Mutations in a minibinder against a Leeuwenhoekiella antitoxin domain

The surface covered by the binder lay along a helix near the target's C terminus, where acidic side chains mingled with alanines and aromatic rings, and extended onto neighbouring loops. The target was an antitoxin Xre/MbcA/ParS-like toxin-binding domain-containing protein from Leeuwenhoekiella, and the binder was a helical protein of 86 residues. Every structure and binding effect described here was predicted by computation, not measured.

Target sequence: MKSYKSVEESLSSASVKEEAVAYWRQESLPYQKAKSVLDFLEFNQEESAHFLDVNPSTISRWKSNNGILSKLSSKMIYDVNELIKKGISIFGSEQQFLDWLGTPNQALGNVIPKQMIQDPNGLEYVDEALDALAWGAII

Starting binder sequence: SNLTPEERAEVDRLILEIKRLKREMDAALKELAARGKLKEEDLKEAARLLEEFIDMRRKGEATPERVARIKAKFEAIREKLERALQ

Computed backbone of the complex, before any changes:
Amino acid sequence: MKSYKSVEESLSSASVKEEAVAYWRQESLPYQKAKSVLDFLEFNQEESAHFLDVNPSTISRWKSNNGILSKLSSKMIYDVNELIKKGISIFGSEQQFLDWLGTPNQALGNVIPKQMIQDPNGLEYVDEALDALAWGAII
Amino acid sequence: SNLTPEERAEVDRLILEIKRLKREMDAALKELAARGKLKEEDLKEAARLLEEFIDMRRKGEATPERVARIKAKFEAIREKLERALQ
Repeated sequence: MKSYKSVEESLSSASVKEEAVAYWRQESLPYQKAKSVLDFLEFNQEESAHFLDVNPSTISRWKSNNGILSKLSSKMIYDVNELIKKGISIFGSEQQFLDWLGTPNQALGNVIPKQMIQDPNGLEYVDEALDALAWGAII
Repeated sequence: SNLTPEERAEVDRLILEIKRLKREMDAALKELAARGKLKEEDLKEAARLLEEFIDMRRKGEATPERVARIKAKFEAIREKLERALQ
């Protein structure tokens, strides 16, 4: 079973302090660091392209040459990385959080949270829905 | 939405205040849980209110009046939780 490796966990332990500063500054990411987020969400190439607001061919090139994401695309990856860490912490299980992401959610108007994550405003609503869940709003 | 610029600014200000209240409530809920004083009813009340806040914004129904009413509910819960901590 493959455990989620967060963006910052893909960094070497010998340079943890420098890598923490880079993460805090949200420096542009090489594709390989973004890949863990996309793989966890089980996004295919078209979903990944939509999420990062790029053409699918751009995803193909990044896979081939470990290309550097734009500042905007990197920020989206950083934001979802934080959401994933929160969700796993709340559920105590990667699979339970992933199942929740794939299930229509009443607080979100019966939209699938994984689909809402693809929009910047939608990510904020999913984050708040997780807070409500943590506070015992499960019906 | 059909808000004037002034109304949009007021809504944005109120939303920021609600986000601050949410952080304060989260801290209070955690402290009550740590002391064994947290009531499930308070968790459910806070969660329902947060869901109402999400739903209103997602549907584009945030007006100064509606957001102010939700803010007042957040304030009331925050005050109840703080009293329970004393």

From the binder's first helix, Lys19 and Lys22 formed salt bridges with target Glu124 and Asp131, respectively, while Asp26 hydrogen-bonded to target Trp135. Binder Met25, Leu29, Leu43, Ala46, Ala47 and Leu50 gathered around that tryptophan. Farther along the second helix, Ile54, Arg57 and Arg58 met target Tyr125, with Arg57 also pairing with target Glu124 and Glu128. This design was the first reference, meaning the best design so far, from which each mutant was made and against which it was judged.

Arginine in place of binder Lys19 was predicted to destabilize the complex. The lysine had paired with target Glu124, but the mutant could not be placed reliably, leaving its contacts unknown. Since both residues are positive, charge alone was apparently not enough here.

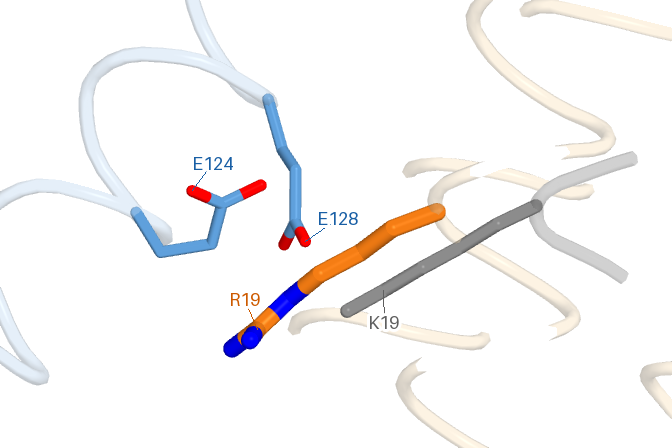
Arginine in place of binder Lys19, with the old side chain in gray, the new one in orange, and target Glu124 and Glu128 in blue. Each close-up shows one of several predicted models, with close polar atoms joined by dashes; some don't hold up in repeat predictions, and the text doesn't count them.

Valine in place of binder Arg58 was predicted to stabilize the complex greatly, and this mutant became the reference. Arginine had touched target Leu108 and Tyr125 and hydrogen-bonded to the Leu108 backbone; valine kept only the tyrosine contact. Elsewhere, binder Leu43 reached target Ile138, and binder Ala47 left target Ala132 and Trp135. A compact nonpolar group may have suited the tyrosine ring better than a long, charged chain that is costly to immobilize.

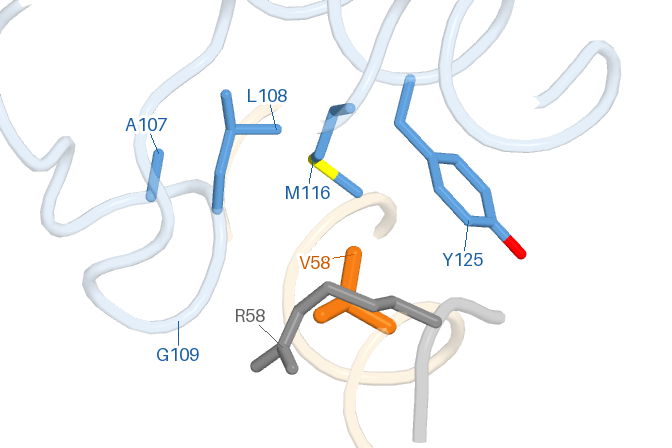
Valine in place of binder Arg58, shown with target Ala107, Leu108, Gly109, Met116 and Tyr125.

With tryptophan in place of binder Ala46, the predicted complex was strongly destabilized. Both residues touched target Trp135, but in the mutant, binder Lys22, Met25 and Leu50 lost their contacts with it. The large new ring probably crowded a space that alanine's methyl group had left open for the target's own tryptophan.

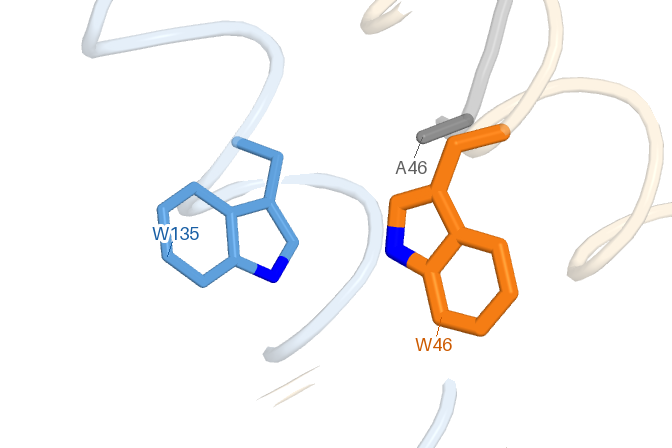
Tryptophan in place of binder Ala46, beside target Trp135.

Arginine in place of binder Leu43 was predicted to stabilize the complex and was carried forward. Leucine had rested against target Trp135, Ile138 and Ile139; arginine kept to Trp135 and hydrogen-bonded to its backbone. Binder Leu38 and Ala47 gained contact with that tryptophan as Lys22 and Met25 lost it. Binder Glu40 also left target Ile139, and binder Asp26 came near the similarly charged target Asp131. The new hydrogen bond may have helped, though so much rearrangement obscured the cause.

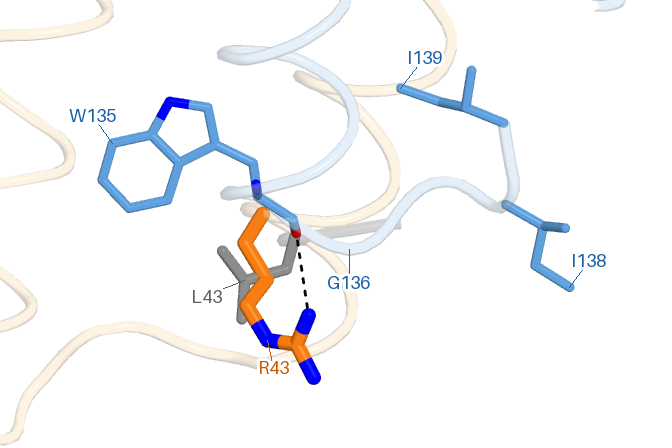
Arginine in place of binder Leu43, with target Trp135, Gly136, Ile138 and Ile139.

Isoleucine in place of binder Lys19 brought a large predicted destabilization. No dependable model of the bound mutant emerged. Isoleucine cannot reproduce the salt bridge to target Glu124, but given the arginine result, lysine's particular shape and flexibility may have mattered along with its charge.

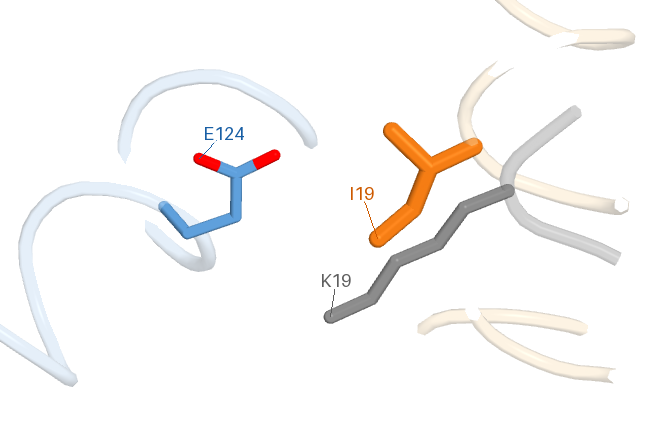
Isoleucine in place of binder Lys19, shown with target Glu124.

Serine in place of binder Arg57 was predicted to destabilize the complex. Serine still touched target Tyr125 but gave up the salt bridge to target Glu128. Binder Lys22, Met25 and Asp26 gained packing against target Trp135, which apparently did not make up for the missing charge pair.

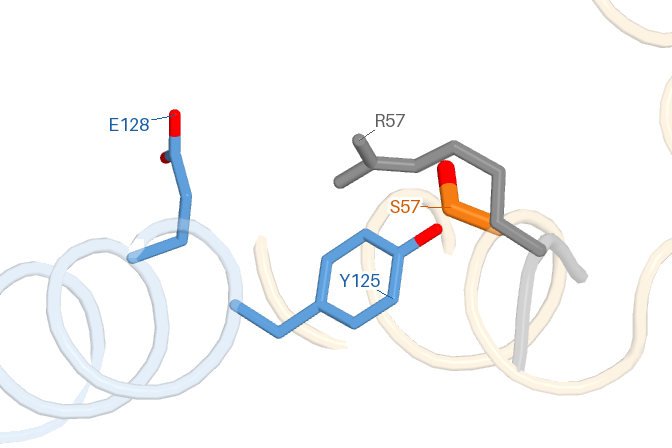
Serine in place of binder Arg57, with target Tyr125 and Glu128.

Putting serine in place of binder Leu50 destabilized the modelled complex. Leucine had spanned target Glu128, Asp131 and Ala132, whereas serine reached only the alanine, and binder Lys22 lost its packing against Asp131. This central position seemed to need enough nonpolar bulk to cover the target helix, including the carbon stems of its acidic side chains.

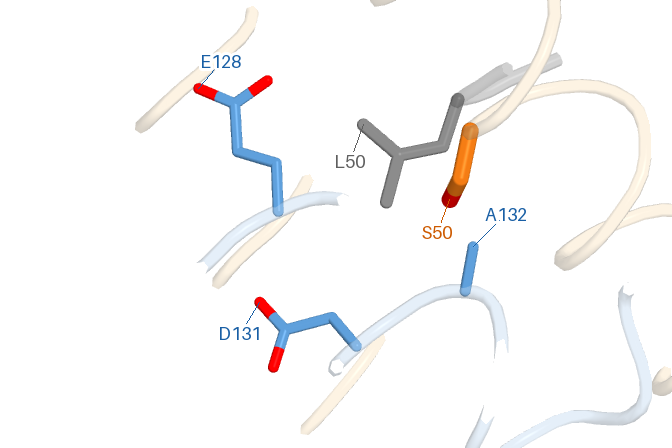
Serine in place of binder Leu50, with target Glu128, Asp131 and Ala132.

A mutant with glycine in place of binder Lys19 and histidine in place of binder Lys30 was predicted to destabilize the complex severely. Histidine touched target Trp135 as lysine had, but glycine lost the bridge to target Glu124 and made no lasting contact. Binder Lys22 switched its salt bridge from target Asp131 to Glu128. The earlier results at position 19 cast suspicion on glycine, although the mutations were not separated.

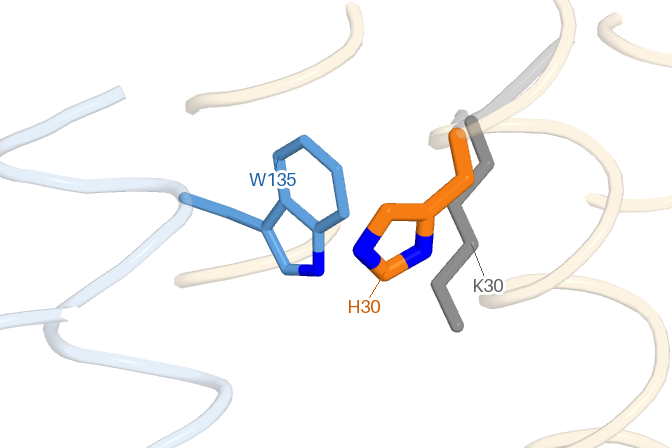
Histidine in place of binder Lys30, beside target Trp135.

Isoleucine in place of binder Met25, together with glycine in place of binder Arg43, was predicted to stabilize the complex, and both entered the reference. Methionine had no longer held a steady contact, whereas isoleucine lay against target Trp135. Glycine gave up the backbone hydrogen bond and only grazed target Trp135 and Gly136. Binder Lys22 and Asp26 gained packing on the tryptophan, Leu38 lost it, and Lys22 also reached target Glu128. The ring may have settled better against the first helix, but neither mutation could be credited alone.

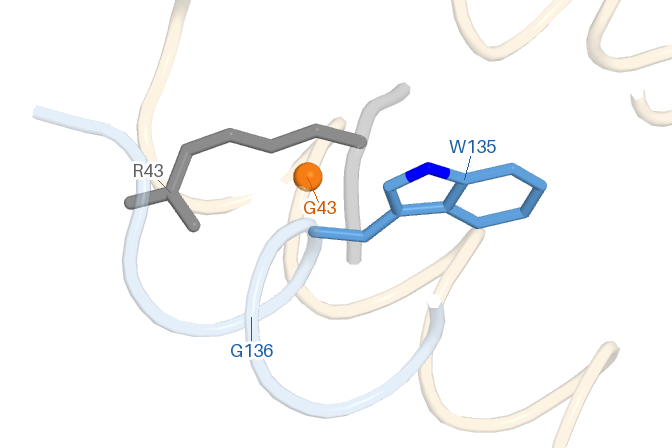
Glycine in place of binder Arg43, with target Trp135 and Gly136.

With serine in place of binder Lys44 and isoleucine in place of binder Arg57, the prediction was a destabilized complex. Position 44 remained at the fringe of target Trp135 and Gly136. Isoleucine retained contact with target Tyr125 but lost the bridge to Glu128, a plausible cause of the decline. Binder Ala33 meanwhile reached target Ile138, and binder Asp26 no longer sat close to target Asp131.

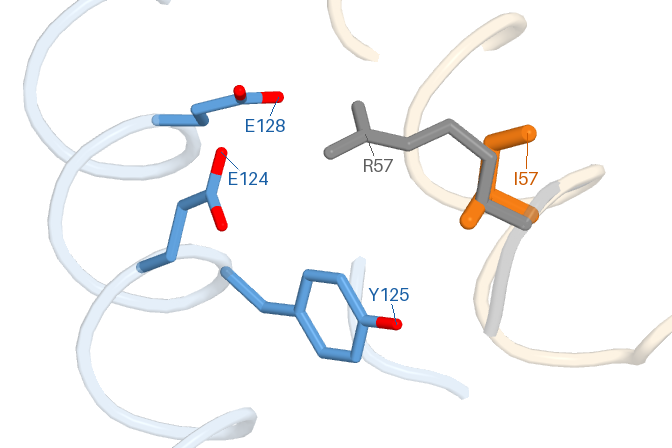
Isoleucine in place of binder Arg57, with target Glu124, Tyr125 and Glu128.

Serine in place of binder Lys44, on its own, left predicted stability about the same, and the reference stood. Like lysine, it scarcely met target Trp135 and Gly136. The shifts at binder Ala33 and Asp26 recurred, so the preceding mutant's loss was most likely due to isoleucine at position 57.

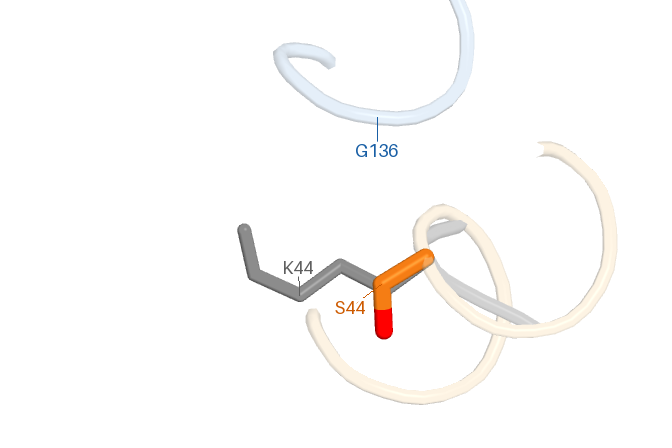
Serine in place of binder Lys44, shown with target Gly136.

Glutamine in place of binder Asp26 was predicted neither to stabilize nor to destabilize the complex appreciably, and was not retained. It preserved the hydrogen bond and packing with target Trp135 while removing a negative charge near target Asp131; binder Lys22 lost contact with target Glu128. Relieving repulsion sounds helpful, but this repulsion may have been weak or its removal offset.

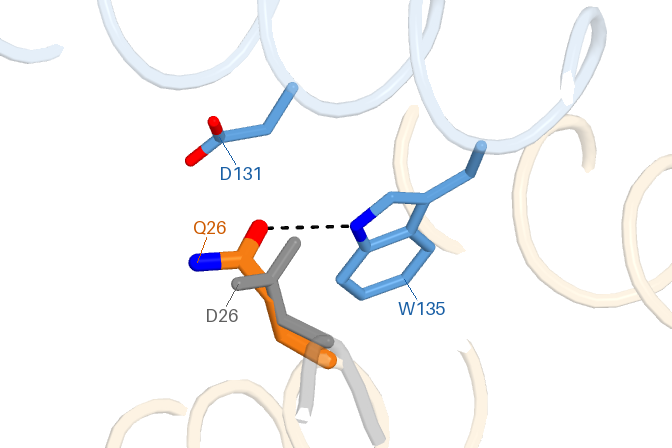
Glutamine in place of binder Asp26, with target Asp131 and Trp135.

Isoleucine in place of binder Ala33 made little difference to predicted stability, so alanine stayed. Alanine had only brushed target Ile138 and Ile139, while the larger side chain packed against Ile138. These residues end the target chain, where mobility may have limited the value of an added contact.

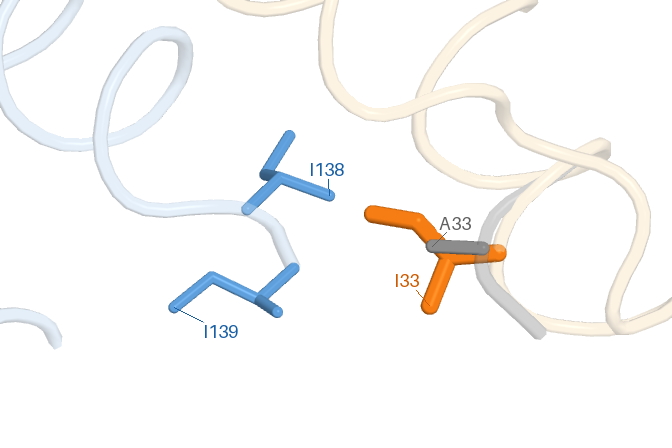
Isoleucine in place of binder Ala33, with target Ile138 and Ile139.

Lysine in place of binder Asp26, combined with isoleucine in place of binder Arg57, was predicted to destabilize the complex greatly. The lysine bridged to target Asp131 and still touched Trp135, but lost the hydrogen bond to it and lay near the target's positive Lys86. Isoleucine again kept target Tyr125 without the Glu128 bridge, and binder Lys22 switched from Asp131 to Glu128. The loss exceeded that of the earlier Ile57 mutant, suggesting that the charge reversal added a cost despite its new salt bridge.

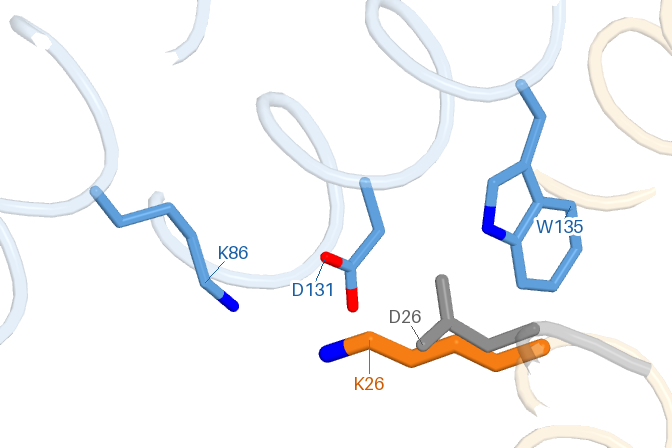
Lysine in place of binder Asp26, with target Lys86, Asp131 and Trp135.

For glutamine in place of binder Lys44, the predicted effect was roughly neutral, and the reference was kept. Neither side chain made more than glancing contact with target Trp135 and Gly136, as befits a peripheral position. Binder Lys22 lost its packing against target Glu128 without evident cost.

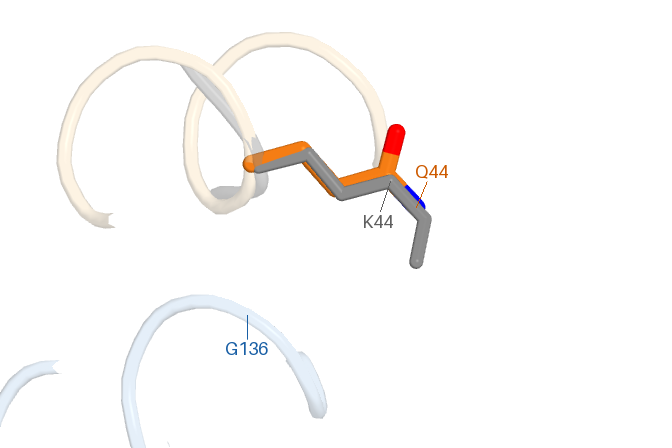
Glutamine in place of binder Lys44, shown with target Gly136.

Tyrosine in place of binder Lys22 and tryptophan in place of binder Arg57 together destabilized the modelled complex severely. Lysine had bridged to target Asp131 and touched Glu128 and Trp135, while arginine had bridged to Glu128 and touched Tyr125. The mutant's binding arrangement was too uncertain to interpret. Exchanging positive charges for bulky rings probably suited this acidic helix poorly, though each mutation's share was unknown.

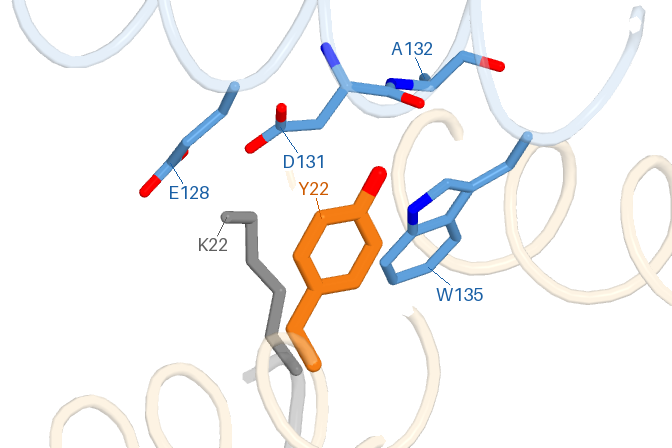
Tyrosine in place of binder Lys22, overlaid on the reference's pose, with target Glu128, Asp131, Ala132 and Trp135.

Phenylalanine in place of binder Leu50 left the predicted complex about as stable as before and was not adopted. The ring kept leucine's contacts with target Asp131, Ala132 and Trp135 and added Glu128. Among other shifts, binder Asp55 gained hydrogen bonds to the backbone of target Ala107 and Gly109, while binder Lys22 left Glu128 and binder Ala47 left Ala132. Leucine apparently already supplied enough nonpolar bulk.

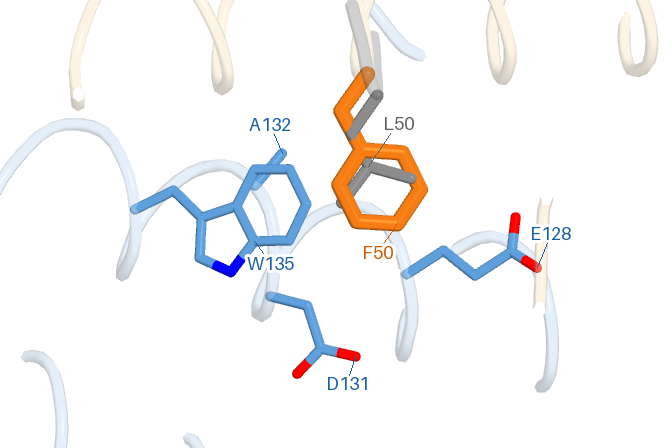
Phenylalanine in place of binder Leu50, with target Glu128, Asp131, Ala132 and Trp135.

Methionine in place of binder Ala33, paired with leucine in place of binder Ala47, was predicted to destabilize the complex. Methionine reached target Ile138, and leucine kept target Ala132 but traded Trp135 for Ile139. Binder Lys44 also met Ile139 and binder Arg57 gained a bridge to target Glu124, yet binder Lys22 lost packing against target Glu128 and Asp131. Because position 33 had tolerated isoleucine, crowding at position 47 was the likelier, though unproven, explanation.

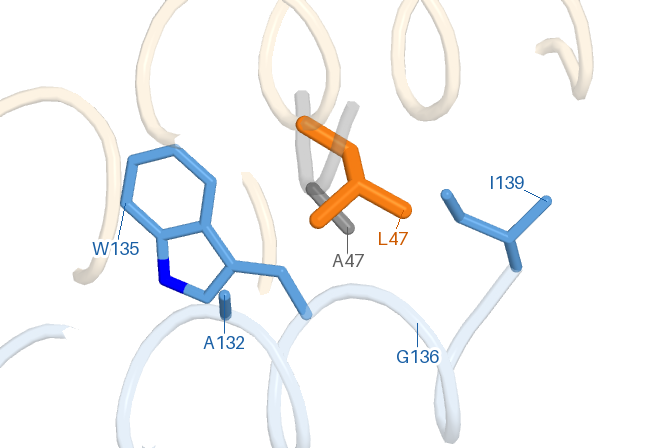
Leucine in place of binder Ala47, with target Ala132, Trp135, Gly136 and Ile139.

Phenylalanine in place of binder Leu50, alongside methionine in place of binder Arg57, gave a large predicted destabilization. No trustworthy bound structure was obtained. Phenylalanine alone had been tolerated, which pointed to methionine or to the combination. Methionine is long and flexible like arginine, but lacks the charge to pair with target Glu128.

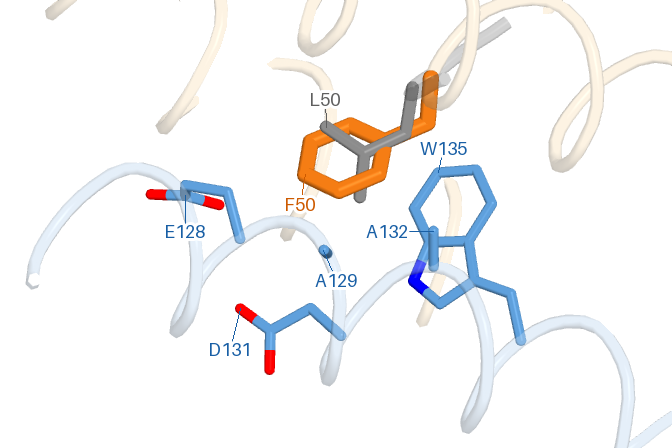
Phenylalanine in place of binder Leu50, with target Glu128, Ala129, Asp131, Ala132 and Trp135.

The best design overall carried isoleucine in place of Met25, glycine in place of Leu43 and valine in place of Arg58. It was predicted to form a far more stable complex than the starting binder, and its interface was modelled with confidence.

Final binder sequence: SNLTPEERAEVDRLILEIKRLKREIDAALKELAARGKLKEEDGKEAARLLEEFIDMRVKGEATPERVARIKAKFEAIREKLERALQ

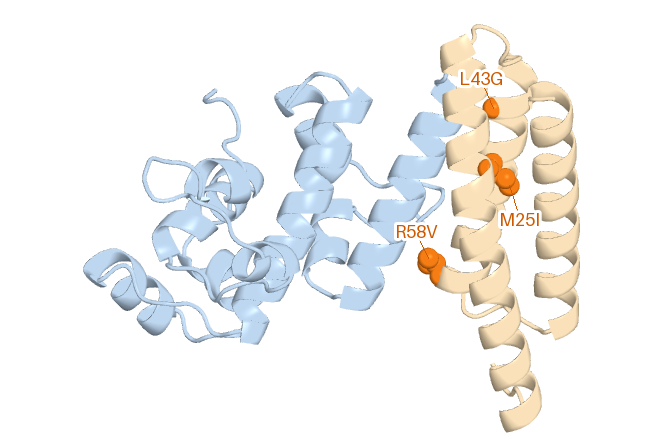
The whole final complex, with the target in pale blue, the binder in pale orange and the side chains that differ from the start as orange spheres.

Against this target, the predictions favored a binder that enclosed Trp135 without crowding it. Binder Ile25, Leu29, Ala46 and Ala47 lined that site, with aspartate or glutamine at position 26 providing a hydrogen bond and leucine or phenylalanine at position 50 covering the adjacent helix. Glycine at position 43 was favored in company with Ile25. Binder Ile54 continued the packing over target Glu128 and Ala129, and a compact valine at position 58 was much preferred to arginine beside target Tyr125.

The predictions also favored positive partners for the target's acids: binder Lys19 for Glu124, Lys22 for Asp131 and Arg57 for Glu128. Every mutant that replaced one of these fared worse, although Lys22 was never changed alone. Other things to avoid were a bulky ring at position 46, a small polar residue at 50 and, less certainly, a larger residue at 47 or a positive charge at 26. Single changes at the peripheral positions 33 and 44 offered no predicted gain.